The target is a bacterial 2-iminobutanoate/2-iminopropanoate deaminase. The site modelled for this antibody Fv consists mostly of two loops and the face of a helix.

Target sequence: MGNIIRKDTNNRMSQIVIHNDTMYLAGQVGSVETKDVSTQTSEVLNKIDNLLKNAGSDKTKILSAIIYLSNISDFNKMNKVWDNWLPENCAPARATIEAKLVLPKLLVEISIIATR

Starting Fv: VH: EVQLVQSGAEVKKPGESLKISCKGSGYDFTHYSIGWVRQMPGKGLEWMGLIFPSESSTEYSPSFQGQVTISADKSITTAYLQWSSLKASDTAMYYCARFYSSRGEFSISWGQGTLVTVSS VL: DIVMTQTPLSSPVTLGQPASISCRSSQSLYLPAFGDQLSWLQQRPGQPPRLLIYEASKRYSGVPDRFSGSGAGTDFTLKISRVEAEDVGVYYCMQYKEDQKTFGGGTKVEIK

Structure prediction before any mutation:
């Protein structure tokens, strides 16, 4: 059994947990100082890029993505940003659902599992 | 680095119009709100309102609704605060500010201020 | 509107002695997962405001550790453990729970 590595940990959660070659990212959110789901999606994806890079991985190695939208009508705007960000032939297993996020101003949250 | 640079001090007479500016750089201007704050001589900070440049959407404090116009020009990354008819009571320092707030993160970038003096 | 009430109005302090500033909000500033949406600002004479504390108790980057914030919900405190000459200025609490920010009335810290 491999060791569990935890990065950027506080009393409640870690930003990254690694077991063997599998990486589990905390759900990522953008800034509440914007009204725009496209902007928040771009911020979230950039945070995911940085977390993966700092742990020896990248977006081509994402296995699973769960996308939470506060309003499902934002589906197409979110996907436009996602599709432009995603490299060819690297699409992960993905679910997209509508959910009340922890704050009304949060429009999108993305949960990622990746390999190293 | 995020920077907000405001236009220079103004000396005006009551009844004149005025438009002061706040130019943002070092970030994507269209993606974050810009707020305006008034500080009358010897007084505290007062929130005036904000603009979301991507939507040209403004929100005003009730005390300032109808008293000023907040706007932005995305092509030159500049926000504006405008009076159609200045009053002596508009004499104050005016600051613009950009806020960033996410989980576990918060920051404010302030402009240097624009002193507006309105006297006869 | 969230009303912020700040005391004292003035805090004359001997160099090297502590100062304590209180702030109360008309409603809770707590947000799940995001904590208390309360910040403390410092305004030195002739300067724009400067962020000291956010999330009620977190020091912003570059802020000396003699500044500390505490409190939750509706009651908050800023403490300066040992006041230095450079700490002269006006201190404001500010809520950022809503897009429409609101400020406390300010506390002038000065050396006596």
């Amino acid at each position: 059994m491999g060791n569990i590595i935890r990065k950027d940990t506080n009393n409640r959660m870690s930003q990254i947990v690694i077991h063997n070659d599998t990486m589990y990212l905390a759900g990522q959110v953008g800034s509440v100082e914007t009204k725009d789901v496209s902007t928040q999606t771009s911020e979230v994806l950039n945070k995911i890029d940085n977390l993966l890079k700092n742990a020896g991985s990248d977006k081509t190695k994402i296995l699973s993505a769960i996308i939470y939208l506060s309003n499902i009508s934002d589906f197409n705007k979110m996907n436009k940003v996602w599709d432009n960000w995603l490299p060819e032939n690297c699409a992960p297993a993905r679910a997209t659902i509508e959910a009340k996020l922890v704050l009304p101003k949060l429009l999108v949250e993305i949960s990622i599992i990746a390999t190293r | 680095e995020v920077q907000l640079v405001q236009s220079g001090a103004e000396v005006k007479k009551p009844g004149e119009s005025l438009k002061i500016s706040c130019k943002g750089s070092g970030y994507d201007f269209t993606h974050y709100s810009i707020g305006w704050v008034r500080q009358m001589p010897g007084k505290g900070l007062e929130w005036m309102g904000l603009i979301f440049p991507s939507e040209s959407s403004t929100e005003y404090s009730p005390s300032f609704q109808g008293q000023v116009t907040i706007s932005a020009d995305k092509s030159i990354t500049t926000a504006y605060l405008q009076w159609s008819s200045l009053k002596a009571s508009d004499t104050a320092m005016y600051y613009c500010a950009r806020f960033y707030s996410s989980r576990g993160e918060f920051s404010i970038s302030w402009g240097q201020g624009t002193l507006v003096t309105v006297s006869s | 509107d969230i009303v912020m009430t700040q005391t004292p109005l003035s805090s004359p302090v001997t160099l090297g002695q502590p100062a304590s500033i209180s702030c109360r909000s008309s409603q809770s500033l707590y947000l799940p997962a995001f904590g208390d949406q309360l910040s403390w600002l410092q305004q030195r004479p002739g300067q724009p405001p400067r962020l000291l504390i956010y999330e009620a108790s977190k020091r912003y980057s570059g802020v000396p550790d003699r500044f500390s914030g505490s409190g939750a919900g509706t009651d908050f405190t800023l403490k300066i453990s040992r006041v230095e000459a450079e700490d002269v200025g006006v201190y404001y609490c500010m809520q950022y729970k809503e897009d429409q920010k609101t400020f406390g009335g300010g506390t002038k810290v000065e050396i006596k």

All structures here are computer models, and all outcomes are predicted from them rather than measured. Numbering runs sequentially along each chain, not by an antibody scheme. Antibody residues are marked VH or VL; unmarked residues are the target's.

## Step 1: CDR-H3 and CDR-L1

When VH Ser101Phe/Ser102Glu and VL Leu31Phe/Ala33Ile are introduced, the predicted complex is far weaker. In the starting design, our incumbent, VH Ser101 hydrogen-bonds through its backbone to Ser31 and Val32, and VH Ser102 bonds to Lys47 and the Gly30 backbone. The VL pair rests on Leu103 and Val102. The variant cannot be placed reliably, so the cause is unclear.

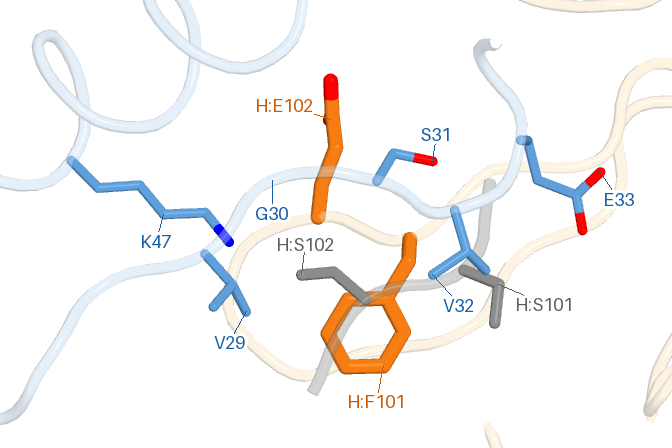
VH Ser101Phe/Ser102Glu overlaid on the earlier pose near Gly30, Ser31, Val32 and Lys47, with old side chains gray, new ones orange and target residues blue. Only one of the repeated predictions is pictured each time, with dashes for its possible hydrogen bonds; a bond that most other predictions lack is treated as absent in the text.

## Step 2: CDR-L1

The modelled interaction of the VL Ala33Glu variant gains strength, making it the incumbent. Alanine and glutamate both lie against Val102, so their contacts don't explain the gain.

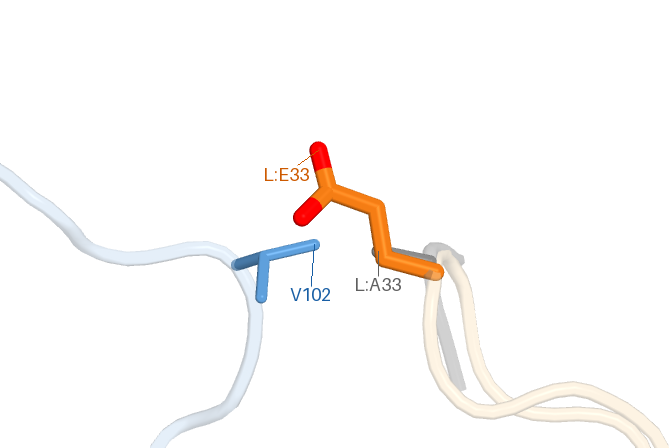
VL Ala33Glu beside Val102.

## Step 3: Four CDRs

For VH Ser33Asp/Ser57Pro/Glu105Arg with VL Asp99Asn, the result is a large loss in predicted binding. In the incumbent, VH Glu105 forms a salt bridge with Lys47, as VL Asp99 does with Lys105. Removing both acids and adding one beside Glu33 plausibly spoils the charge pairing, though there is no dependable pose to check.

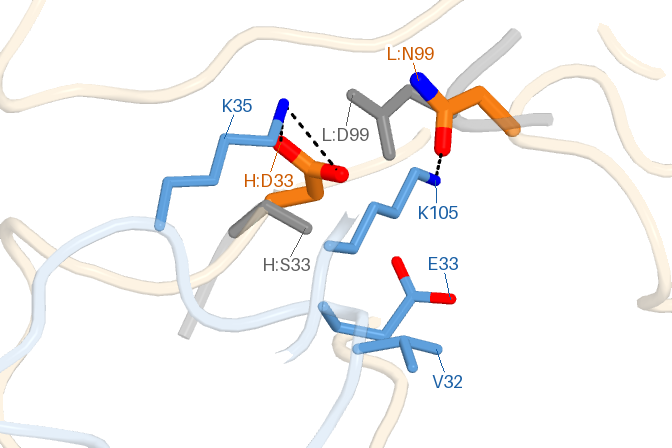
VL Asp99Asn and VH Ser33Asp with Glu33, Lys35 and Lys105.

## Step 4: Both CDR3 loops

VH Tyr100His with VL Asp99Ala strongly disfavors computed binding. The tyrosine sits against Ser31 and hydrogen-bonds to Glu43 and Lys47, whereas the shorter histidine only grazes the target. Alanine also gives up the Lys105 salt bridge, so either mutation could be responsible.

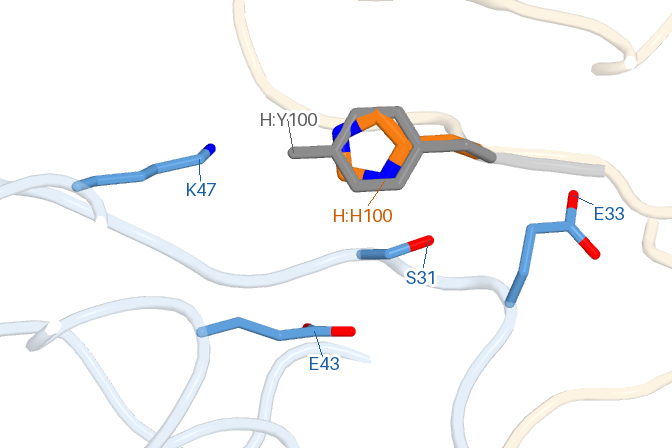
VH Tyr100His with Ser31, Glu43 and Lys47.

## Step 5: CDR-H2 and CDR-H3

Relative to the incumbent, VH Ser54Arg/Glu55Asp/Phe99Trp/Tyr100Trp makes a much poorer predicted binder. VH Arg54 gains a salt bridge to Asp36, and VH Trp99 a hydrogen bond to Glu33. VH Trp100 keeps the bond to Glu43 but loses the one to Lys47. That loss, or the bulk of adjacent tryptophans, may outweigh the additions.

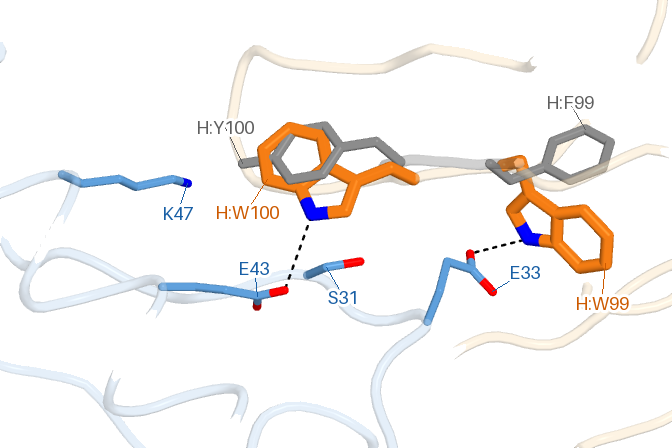
VH Phe99Trp/Tyr100Trp with Ser31, Glu33, Glu43 and Lys47.

## Step 6: All three VH CDRs

With VH His31Phe/Phe52Gly/Ser54Tyr/Arg103His, the modelled complex is far weaker. Glycine removes the ring that covers Thr34 and Lys35, and histidine probably cannot match the arginine's reach to Glu109 and the Gly27 backbone. No trustworthy pose emerges to test either explanation.

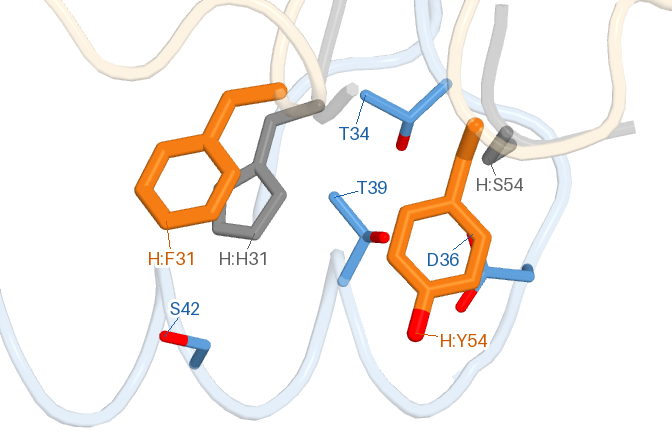
VH His31Phe/Ser54Tyr overlaid on the earlier pose near Thr34, Asp36, Thr39 and Ser42.

## Step 7: CDR-H3

The VH Tyr100Leu variant loses a great deal of predicted strength against the incumbent. Leucine merely brushes Ser31 and Glu33 and has no polar group for Glu43 or Lys47. This lone mutation suggests the position needs tyrosine's reach and hydroxyl, consistent with the histidine and tryptophan variants.

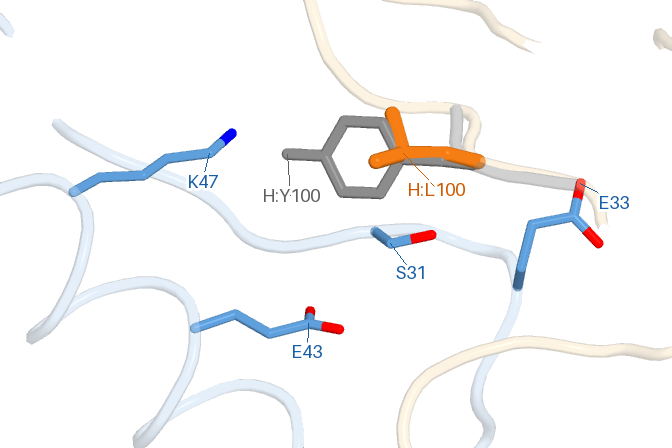
VH Tyr100Leu with Ser31, Glu33, Glu43 and Lys47.

## Step 8: Smaller VH side chains

For VH Phe29Val/Ser54Ala/Phe99Val/Arg103Ile, the result is a loss in computed binding. VH Val99 still meets Glu33. VH Ile103 keeps the arginine's contact with Val29 but not its Glu109 salt bridge or Gly27 hydrogen bond, and VH Tyr100 lets go of its bond to Lys47. These polar losses are the likeliest cause.

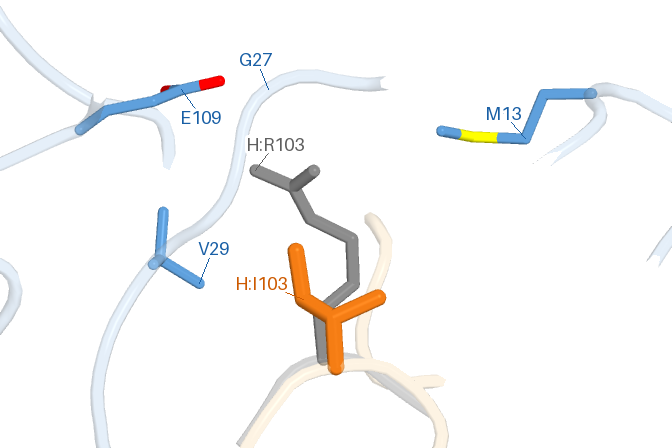
VH Arg103Ile with Met13, Gly27, Val29 and Glu109.

## Step 9: A pair in CDR-H3

VH Phe99His/Glu105Gln strongly disfavors predicted binding. Histidine adds a hydrogen bond to Glu33, while glutamine turns the Lys47 salt bridge into a neutral hydrogen bond. The cost may lie in the lost charge or in burying a more polar ring.

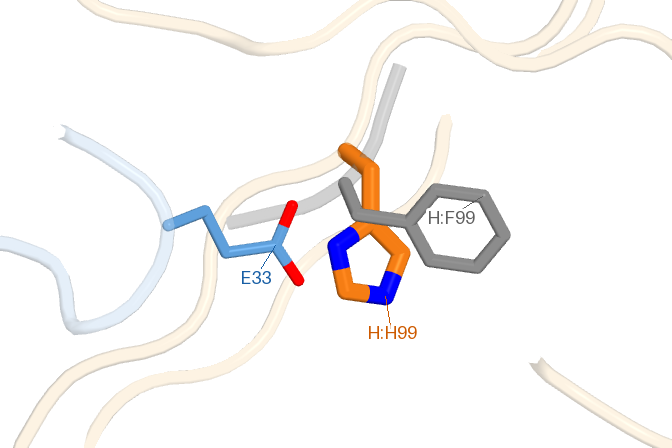
VH Phe99His beside Glu33.

## Step 10: CDR-H2, CDR-H3 and CDR-L1

Against the incumbent, VH Phe52Tyr/Arg103Tyr with VL Pro32Asn/Phe34Leu is expected to bind much more poorly. VH Tyr103 leans on Met13 instead of bonding to Gly27 and Glu109. VL Leu34 reaches only Leu103, where phenylalanine also covers Val32, Val102 and Leu106. A new bond from VL Asn32 to the Val102 backbone apparently cannot compensate.

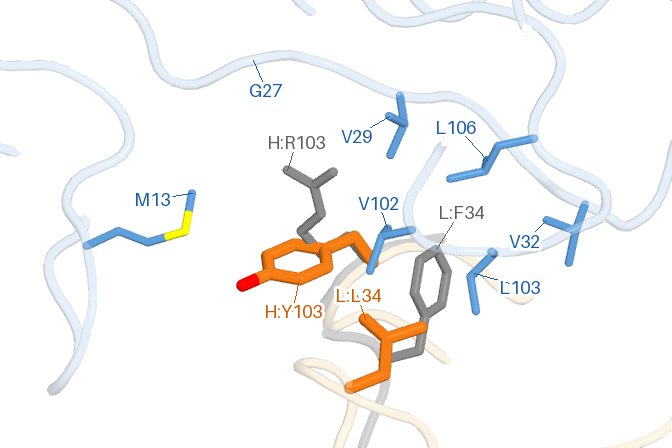
VH Arg103Tyr and VL Phe34Leu with Met13, Gly27, Val32, Leu103 and Leu106.

## Step 11: A pair in CDR-H2

When VH Phe52Gln/Glu55Lys is introduced, the computed complex is weaker. Glutamine stays against Lys35 but leaves Thr34. The new lysine removes a like-charge pairing with Asp36, yet sits near Lys35, whose salt bridge shifts from VH Glu59 to VL Asp99. Reduced packing or the rearranged charges could be to blame.

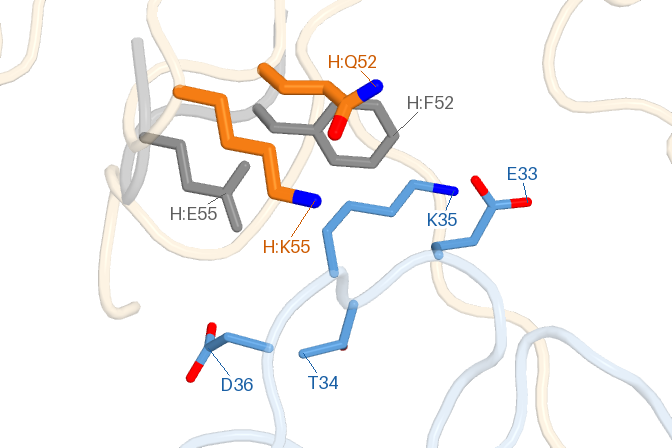
VH Phe52Gln/Glu55Lys with Thr34, Lys35 and Asp36.

## Step 12: CDR-H1 and CDR-H3

The VH His31Trp/Ser101Asn variant gains predicted strength and becomes the incumbent. Histidine contacts only Thr39, while the larger indole spreads along the helix over Thr39, Ser42, Glu43 and Asn46. VH Asn101 preserves the backbone bonds to Ser31 and Val32, and VH Ser33 gains a hydrogen bond to Glu33. Broader helix coverage is a likely reason, although neither mutation is tested alone.

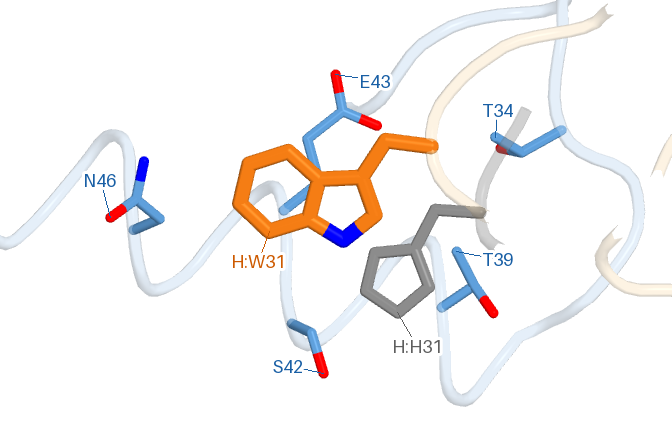
VH His31Trp with Thr39, Ser42, Glu43 and Asn46.

## Step 13: CDR-H2 and CDR-H3

For VH Phe52Arg/Asn101Phe, the result is a steep drop in modelled binding. Arginine bonds to the Glu33 backbone but brings positive charge close to Lys35 and Lys105, and VH Ser33 loses its backbone bond to Glu33. VH Phe101 retains both backbone bonds, so repulsion is the more obvious suspect.

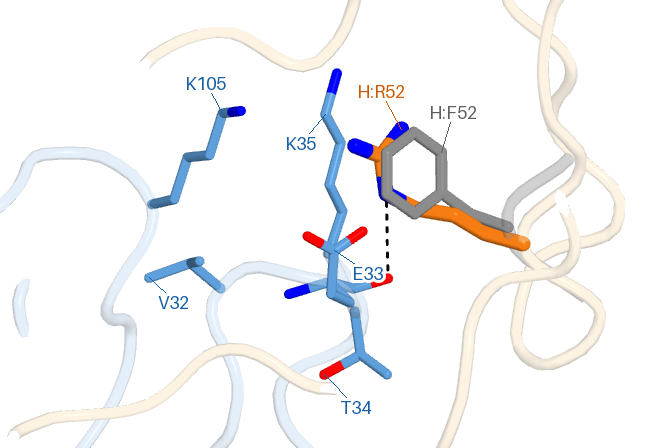
VH Phe52Arg with Glu33, Lys35 and Lys105.

## Step 14: Four CDRs

VH Asp28Ile/Glu55Asp/Phe99Val with VL Gln100Pro favors predicted binding, and all four mutations carry forward. The shorter VH Asp55 stays on Lys35 without crowding the negative Asp36, and VH Ser54 gains a bond to the Lys35 backbone. VH Val99 maintains contact with Glu33; the other two positions make no lasting contact. Eased repulsion may help, but VH Asp55 and VH Val99 each appear in an earlier losing combination, so credit stays shared.

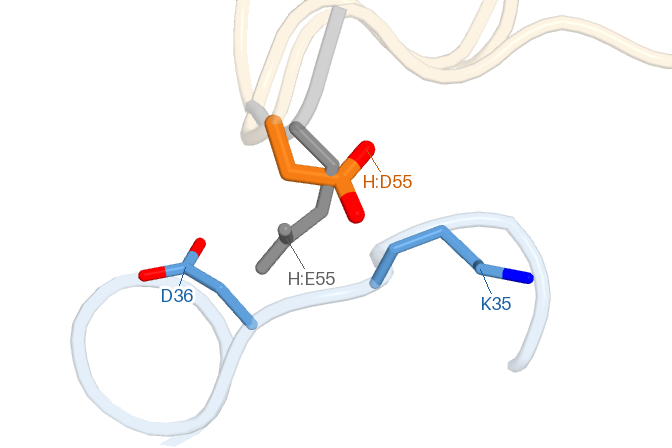
VH Glu55Asp with Lys35 and Asp36.

## Step 15: CDR-H3 and CDR-L1

Relative to the incumbent, VH Asn101Val with VL Glu33Ala makes a poorer predicted binder. Both positions keep their contacts, though VH Ser102 loses a bond to the Val29 backbone. Undoing step 2 may account for part of the decline.

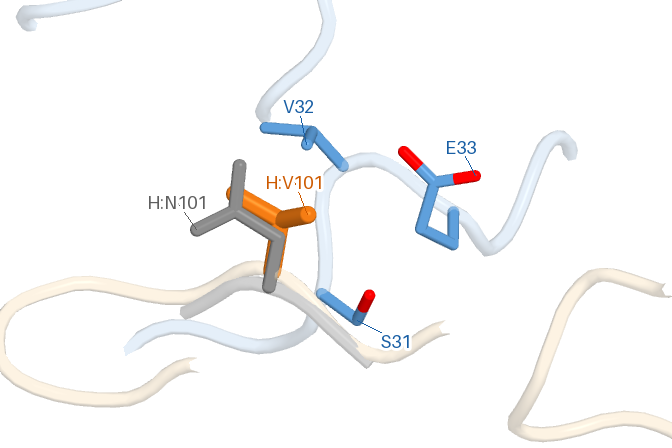
VH Asn101Val with Ser31, Val32 and Glu33.

## Step 16: CDR-H2 and CDR-L1

With VH Phe52Asn and VL Leu31Ser/Glu33Val/Phe34Met, the modelled complex is far weaker. VH Asn52 no longer covers Glu33, VL Ser31 leaves Leu103, and VL Met34 misses Val32 and Leu106. Thinner nonpolar packing on both target loops is a reasonable explanation.

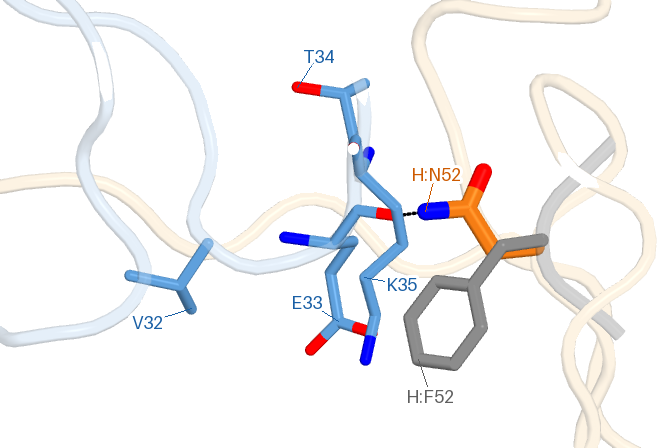
VH Phe52Asn with Glu33, Thr34 and Lys35.

## Step 17: CDR-H1 and CDR-H2

The VH Trp31Arg/Phe52Gln variant loses much of the incumbent's computed strength. Arginine bonds to Ser42 and touches Asn46 but leaves Glu43. Glutamine bonds to the Glu33 backbone, while VH Ser33 and VH Ser54 lose their bonds to Glu33 and Lys35. Flexible polar side chains seem poor substitutes for these rings.

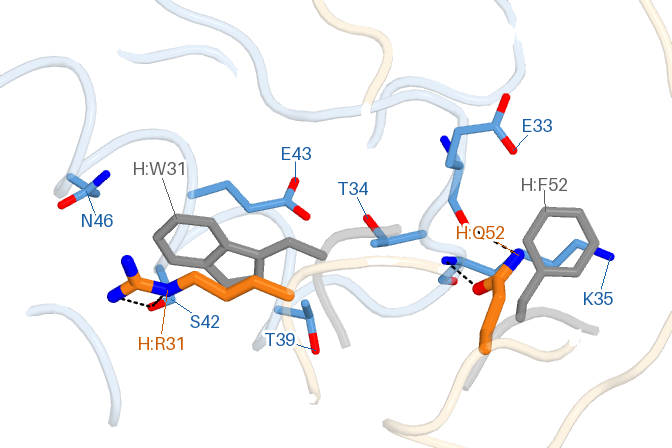
VH Trp31Arg/Phe52Gln with Glu33, Lys35, Ser42, Glu43 and Asn46.

## What the predictions favor

The best design comes from step 14 and is predicted to bind far better than the start. It carries VH Asp28Ile/His31Trp/Glu55Asp/Phe99Val/Ser101Asn and VL Ala33Glu/Gln100Pro.

Final Fv: VH: EVQLVQSGAEVKKPGESLKISCKGSGYIFTWYSIGWVRQMPGKGLEWMGLIFPSDSSTEYSPSFQGQVTISADKSITTAYLQWSSLKASDTAMYYCARVYNSRGEFSISWGQGTLVTVSS VL: DIVMTQTPLSSPVTLGQPASISCRSSQSLYLPEFGDQLSWLQQRPGQPPRLLIYEASKRYSGVPDRFSGSGAGTDFTLKISRVEAEDVGVYYCMQYKEDPKTFGGGTKVEIK

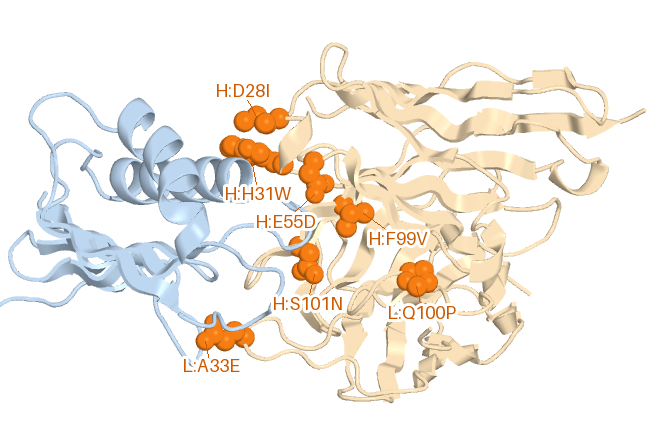
The final complex, with the target pale blue, the Fv pale orange and mutated side chains as orange spheres.

The predictions favor a CDR-H3 that hydrogen-bonds along the target loop from Gly27 to Val32, with VH Tyr100 and VH Ser102 holding Lys47 and VH Arg103 reaching Glu109. Around it they favor aromatics: VH Trp31 on the helix, VH Phe52 across Glu33 and Lys35, and VL Phe34 on the hydrophobic patch of Val32, Leu103 and Leu106. Complementary charges complete the interface, pairing VH Glu59 with Lys35, VL Asp99 with Lys105 and VL Lys101 with target Glu33. VL Glu33 is also preferred, for unclear reasons.

They argue against positive charge near Lys35 and Lys105, removing acids that face the target's lysines, shrinking those aromatics, and replacing VH Tyr100 or VH Arg103. Only VH Tyr100 and VL Glu33 are supported by single mutations; the rest is inferred from combinations and modelled contacts.